Engineer: The starting design is a nanobody against a divalent cation tolerance protein from Alcaligenaceae.

Target: MTFVFISKVIFMKTDTGNCIVIYSTVPDLLLGKRIAHILVEEKLAACVNLSAPGLSIYLWENVVEGTEEITLTIKTTRESQQACIQKIAQLHPYELPEIIVVPILDGHAPYLYWVQQQTKI

Starting nanobody: QVQLQESGGGLVQAGGSLRLSCAASERPISDYAVGWFRQAPGREREFLAQITRSGNVPYYAESVKDRTTISRDNAKNTVYLEMNNLNADDTGIYFCAAQNGAFRIPERHYKYWGQGTQVTVSS

Predicted structure:
Amino acid sequence: MTFVFISKVIFMKTDTGNCIVIYSTVPDLLLGKRIAHILVEEKLAACVNLSAPGLSIYLWENVVEGTEEITLTIKTTRESQQACIQKIAQLHPYELPEIIVVPILDGHAPYLYWVQQQTKI
Amino acid sequence: QVQLQESGGGLVQAGGSLRLSCAASERPISDYAVGWFRQAPGREREFLAQITRSGNVPYYAESVKDRTTISRDNAKNTVYLEMNNLNADDTGIYFCAAQNGAFRIPERHYKYWGQGTQVTVSS
Repeated sequence: MTFVFISKVIFMKTDTGNCIVIYSTVPDLLLGKRIAHILVEEKLAACVNLSAPGLSIYLWENVVEGTEEITLTIKTTRESQQACIQKIAQLHPYELPEIIVVPILDGHAPYLYWVQQQTKI
Repeated sequence: QVQLQESGGGLVQAGGSLRLSCAASERPISDYAVGWFRQAPGREREFLAQITRSGNVPYYAESVKDRTTISRDNAKNTVYLEMNNLNADDTGIYFCAAQNGAFRIPERHYKYWGQGTQVTVSS
């Protein structure tokens, strides 16, 4: 009874385990577009989504302040992770840019497979 | 700490170019991210450009990016601003300013300021 279900579970798990989201923020839309274009063109990311302007709130010299920023939501793979992080940092105008990695625990398998295929090379 | 002095301002003809220098003393300019700002009479000071300590990719305000270059020469302890195709709207006082690493770019993050140099564009 259990042997048949084990085989089906193993087959399903081969497609999805290495996809990640990288988040970053940038001070303006045109810079965000440039970074996104470079990441996709160099196959470091499959897709980059750019947000509308939002507000980042932080402490600076004991004063809470805010500035408008654009969020980049970057879909890629663990294999491309370090190269993607390095490219973003190279292009970023901040010396302490937000660049954080979140694993994709699960998702629409054809989409995750597409992410894997777009970041191969 | 670091002291900054701008130079290279003055009277410039419309359509001409300027090259401003931001010379540092008391500390090496290589320890700082450096920005250029300008203030026209009666207006708020506006950001023009920033260069990081490493000098990788300079960052420019959209309004001037197509005619502006920021650069650093750490051996001369100096950061430069070049701007071409000047017009009357470029008249104002130009300031350089420094921060310890570019956390973000808002003006209040720049702790050390030069006294400014006047640029006047005439026709």

How does it sit on the target?

Analyst: All structures and outcomes here are computed, so they may differ from what real molecules do. Numbering runs sequentially along each chain, without an antibody scheme.

In the binder's CDR2, Q50 hydrogen-bonds to the backbone of target P93, T52 and R53 meet target E95, V57 rests on target L91, and Y59 lies against target P27, D28, L31 and P93. In CDR3, A102 makes a backbone hydrogen bond with target E95, while F103, R104, I105 and H109 cover the target's aromatic Y58, W60 and Y94. Binder R104, R108 and K111 form salt bridges with target E69, E65 and E61, respectively.

Engineer: What does Y59L do in CDR2?

Analyst: It is predicted to bind worse. The tyrosine covers target P27, L31 and P93 and hydrogen-bonds to D28. Leucine is hydrophobic too, but shorter and without a hydroxyl, so it probably cannot do both jobs. The variant has no reliable placement from which to read new contacts, and the starting design remains the baseline.

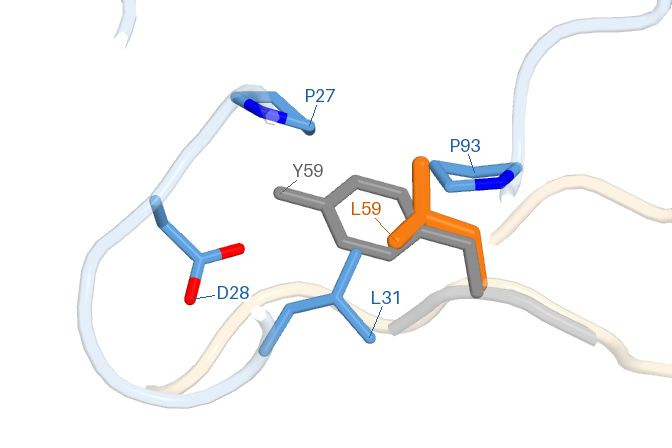
Y59L is overlaid on the earlier pose near target P27, D28, L31 and P93, with the old side chain gray, the new one orange and target residues blue. Dashes in these pictures mark polar contacts in a single prediction; the text goes by what most predictions agree on, which may be fewer bonds.

Engineer: And R104F, in CDR3?

Analyst: Predicted affinity decreases, so the change is dropped. Arginine lies along target Y58 and Y94 and forms a salt bridge with E69. Phenylalanine might suit the aromatic neighbors, but it has no charge for the glutamate. That is a plausible cause, though the variant's pose is too uncertain to confirm it.

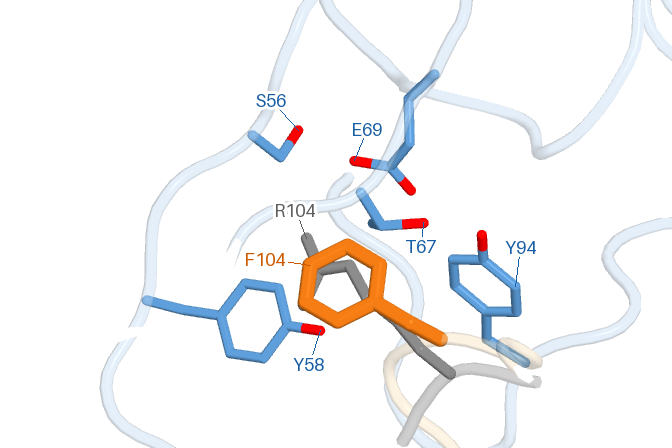
R104F is shown with target S56, Y58, T67, E69 and Y94.

Engineer: What about G55Y in CDR2?

Analyst: This one is predicted to bind better. Glycine has no consistent contact, whereas tyrosine rests against A89 and Q90 on a target helix and hydrogen-bonds to Q86. Nearby, binder T52 picks up target P93 and S54 gains a hydrogen bond to E95, although A102 loses one of its bonds to that glutamate. The ring seems to put unused helix surface to work. G55Y joins the baseline.

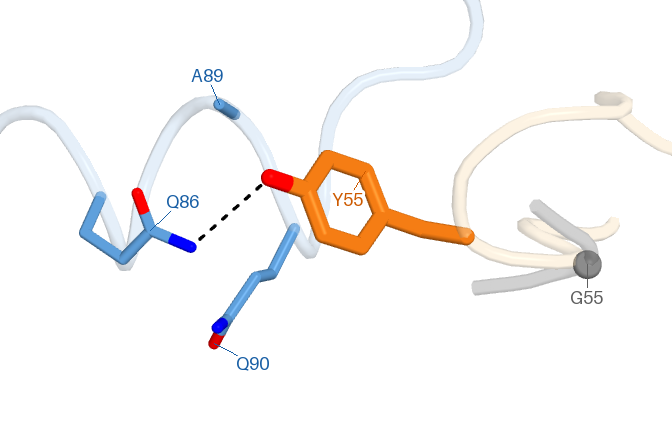
G55Y is shown with target Q86, A89 and Q90, the old binder overlaid on the new pose.

Engineer: How does the CDR2 pair Q50F/T52D compare with that?

Analyst: Predicted affinity is far lower, and neither change is kept. In the baseline, Q50 bonds to the backbone of target P93, and T52 touches P93 and E95. Phenylalanine cannot make that hydrogen bond, and aspartate would bring a negative charge close to E95. Either could hurt, but they arrive together and the model finds no dependable pose.

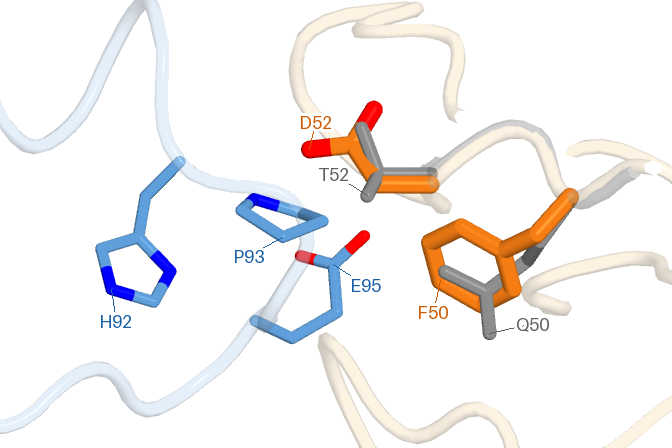
Q50F/T52D is overlaid on the earlier pose beside target H92, P93 and E95.

Engineer: What happens with T52R by itself?

Analyst: Predicted affinity is about the same. Arginine keeps threonine's contacts, adds target Y94, hydrogen-bonds to the backbone of A89, H92 and Y94, and forms a salt bridge with E95. However, binder R53 loses its own salt bridge and packing with E95, and Y55 loses target A89. The gains appear to come at the neighbors' expense, and the baseline keeps threonine.

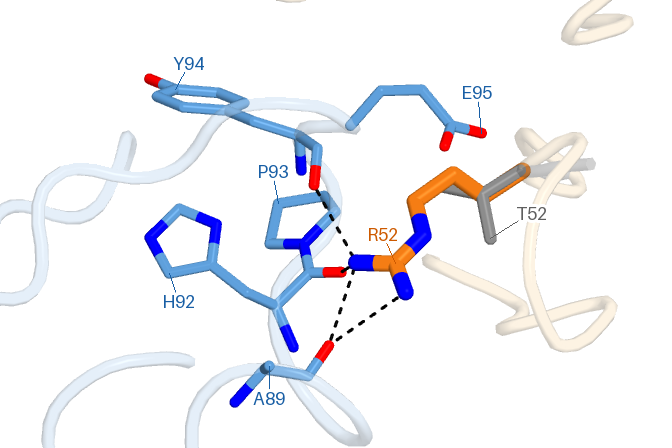
T52R is shown among target A89, H92, P93, Y94 and E95.

Engineer: And R108K, over in CDR3?

Analyst: It makes no real difference to predicted affinity and is not adopted. Like arginine, lysine lies against target E65 and forms a salt bridge with it, which suggests either positive side chain will serve. Binder R53 loses its bridge to target E95 and H109 its contact with Y58, at no evident net cost.

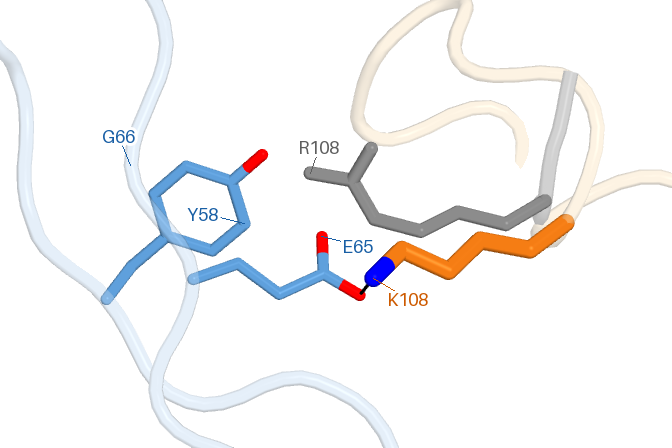
R108K is shown near target Y58, E65 and G66.

Engineer: What comes of Y55R/F103L, with a change in each loop?

Analyst: The pair is predicted to bind worse. Arginine gives up tyrosine's packing against target A89 and Q90 and its bond to Q86, bonding instead to the backbone of A89, Y94 and E95. Leucine retains phenylalanine's contact with target L96 but loses Y58. Reduced ring packing may be the common cause, though this trial cannot separate the changes. Both aromatic residues stay.

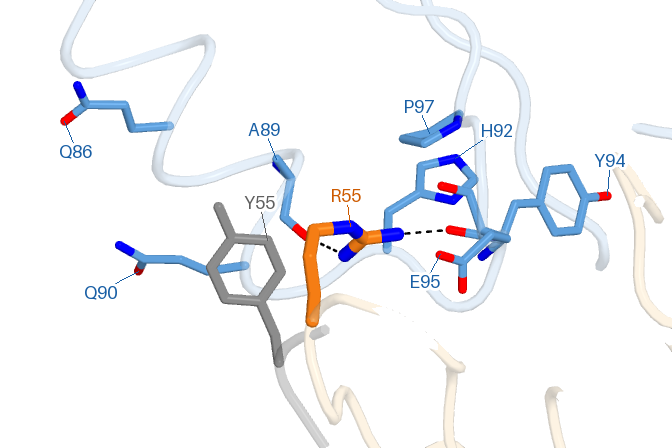
Y55R is shown with target Q86, A89, Q90, Y94 and E95.

Engineer: Does Y59N behave differently from the leucine there?

Analyst: It goes the same way, with a large drop in predicted affinity. Asparagine can form hydrogen bonds, but it is probably too short to replace tyrosine's bond to target D28 while covering P27, L31 and P93. No convincing pose emerges, and Y59 stays.

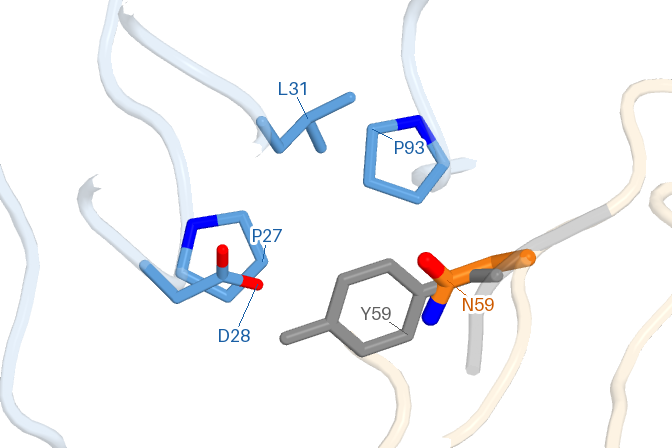
Y59N is shown beside target P27, D28, L31 and P93.

Engineer: How about V57L in CDR2?

Analyst: The variant is predicted to bind much worse and is set aside. Valine sits against target L91 and H92, where the helix gives way to a loop. Leucine is longer and branches farther from the backbone, so it may not fit that space. Without a trustworthy pose, crowding is only an inference.

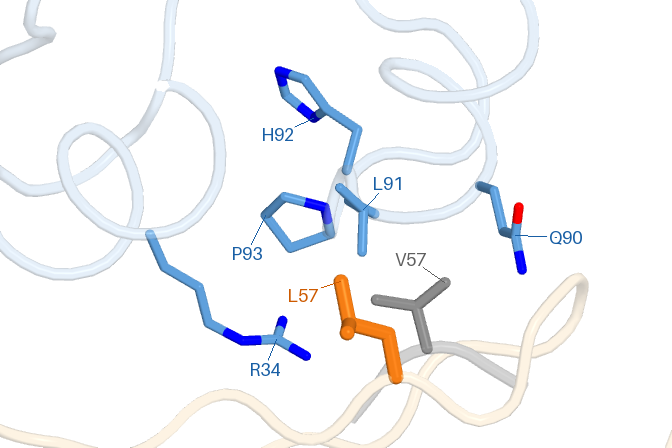
V57L is shown with target R34, Q90, L91, H92 and P93.

Engineer: What does Y59L do now that the baseline carries Y55?

Analyst: Predicted affinity is far lower, so Y59 is retained. Again the model cannot place the variant with confidence. The extra helix contact from Y55 apparently cannot make up for removing the ring from target P27, L31 and P93 and the hydroxyl from D28.

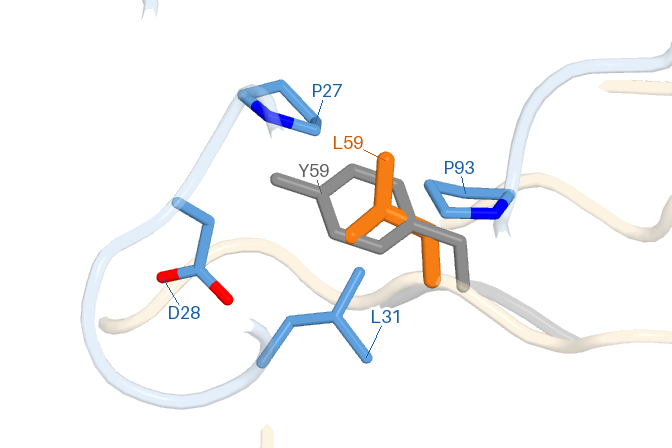
Y59L is shown against target P27, D28, L31 and P93.

Engineer: What is the effect of R108I in CDR3?

Analyst: Predicted affinity decreases, and arginine stays. Isoleucine still touches target E65 and adds packing and a backbone hydrogen bond with W60, but the salt bridge is gone. Binder H109 trades its hydrogen bond to target E65 for one to Y58, and K111 loses its bridge to E61. Since lysine is tolerated, positive charge looks like the useful property beside these acidic residues.

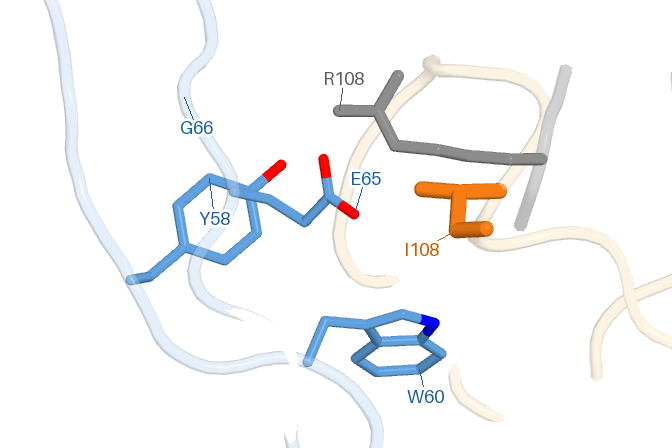
R108I is shown with target Y58, W60, E65 and G66.

Engineer: And P106L/H109W in the same loop?

Analyst: Together they are predicted to bind far worse, and both are discarded. P106 only grazes target Y58, but proline may hold the loop in shape. H109 lies against target Y58 and W60 and hydrogen-bonds to E65, an arrangement that bulkier tryptophan could disturb. The pose is unresolved, and neither change can be singled out.

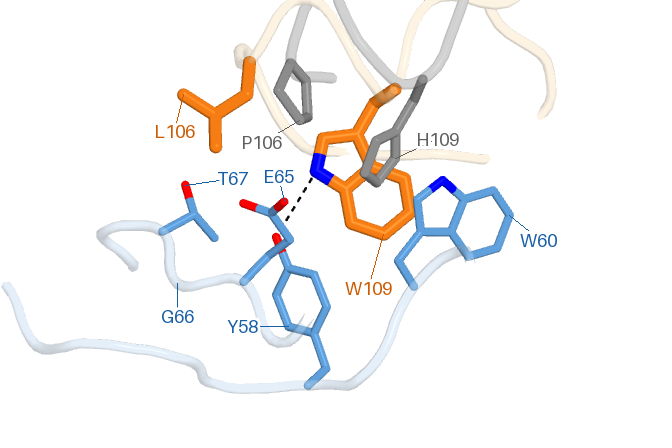
P106L/H109W is shown near target Y58, W60, E65, G66 and T67.

Engineer: What does S54I do in CDR2?

Analyst: It leaves predicted affinity essentially level. Serine bonds to target E95 through both backbone and side chain, and isoleucine keeps only the backbone bond. Meanwhile binder A102 regains a hydrogen bond to E95, and R53 stops packing against it. The hydroxyl seems dispensable, but the baseline keeps serine.

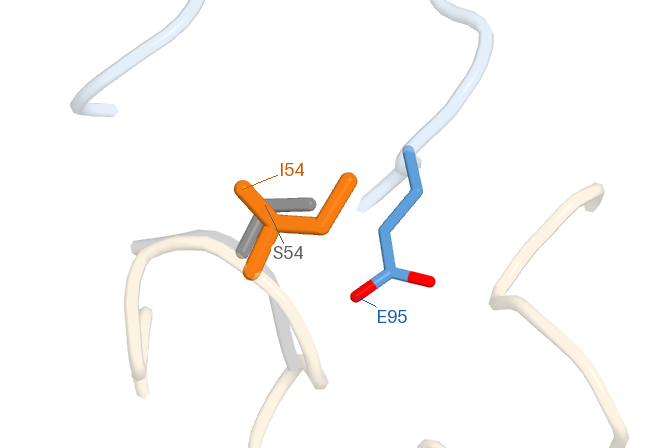
S54I is shown next to target E95.

Engineer: How does Y59N/F103M fare, spanning CDR2 and CDR3?

Analyst: Predicted affinity decreases sharply, and the baseline stands. The changes remove the tyrosine from the target's patch around D28 and the phenylalanine from target Y58 and L96, and no clear pose results. Y59N alone already causes a large predicted loss, so this says little about methionine.

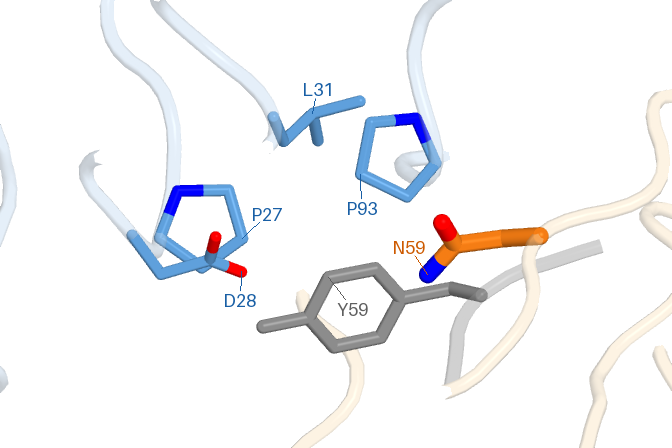
Y59N is shown with target P27, D28, L31 and P93.

Engineer: What about T52N in CDR2?

Analyst: Predicted affinity increases. Threonine simply rests against target P93 and E95, while asparagine keeps the E95 contact and hydrogen-bonds to the backbone of H92 and P93. Binder V57 also gains target P93, and R108 gains V63. Arginine reaches this loop's backbone too, but the compact amide seems to do so without displacing its neighbors. T52N is carried forward.

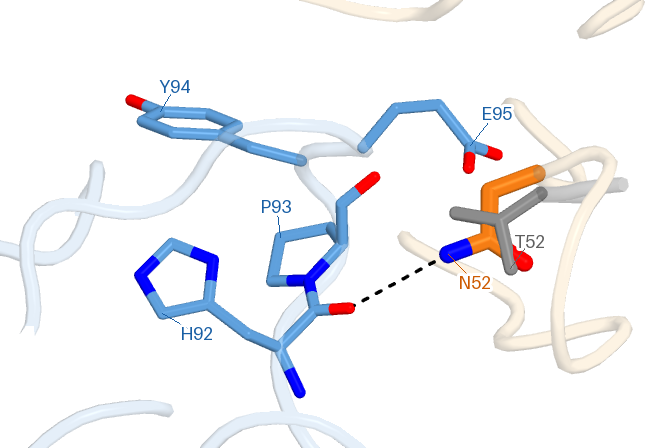
T52N is shown with target H92, P93, Y94 and E95.

Engineer: And V57T/A102G, in CDR2 and CDR3, on that baseline?

Analyst: The pair is predicted to bind better and is kept. Threonine is close to valine in shape. It holds on to target L91 and gives up H92 and P93, while its hydroxyl bonds to the backbone of Q90. Glycine preserves alanine's backbone hydrogen bond with target E95. Elsewhere, the binder's framework E62 picks up target L30 and I105 picks up P27, while R108 loses V63. The new hydrogen bond may help, but neither change is tested alone.

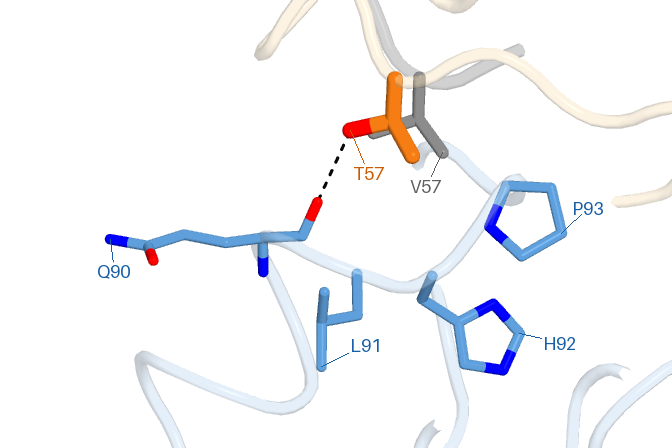
V57T is shown with target Q90, L91, H92 and P93.

Engineer: Which design comes out best overall?

Analyst: The one carrying T52N/G55Y/V57T/A102G. Its predicted affinity is far higher than the starting design's, though the modelled interface is only moderately confident.

Final nanobody: QVQLQESGGGLVQAGGSLRLSCAASERPISDYAVGWFRQAPGREREFLAQINRSYNTPYYAESVKDRTTISRDNAKNTVYLEMNNLNADDTGIYFCAAQNGGFRIPERHYKYWGQGTQVTVSS

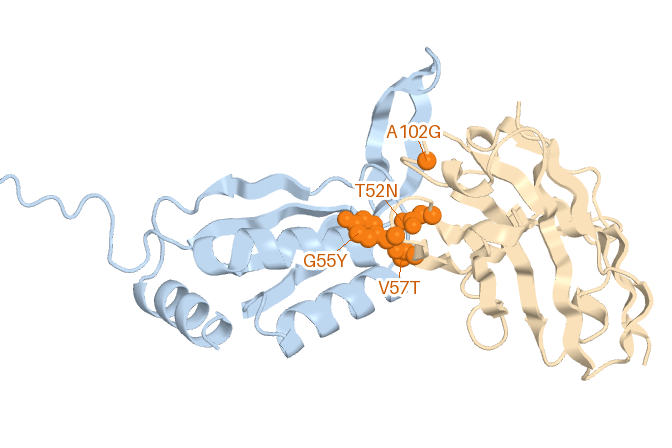
The whole final complex is shown with the target pale blue, the binder pale orange and the side chains that differ from the start as orange spheres.

Engineer: So what does this target want from a binder?

Analyst: The predictions favor a CDR2 that follows the target from A89 to E95. That means compact amides at binder positions 50 and 52 to bond with the loop's backbone, tyrosine at 55 against the helix, and a small branched residue at 57. The best-supported preference is tyrosine at 59, which covers target P27, L31 and P93 and bonds to D28.

In CDR3, they favor positive side chains facing the target's glutamates, with arginine at 104 for E69 and arginine or lysine at 108 for E65. The best design also keeps K111 for target E61, F103 and H109 against target Y58 and W60, and a backbone bond from position 102 to E95, though changes at 102, 103 and 109 are only seen in pairs.

They argue against leucine or asparagine at 59, leucine at 57, and hydrophobic replacements for the charges at 104 and 108. Extra contacts are also a poor guide when, as with arginine at 52, neighboring residues lose theirs in exchange.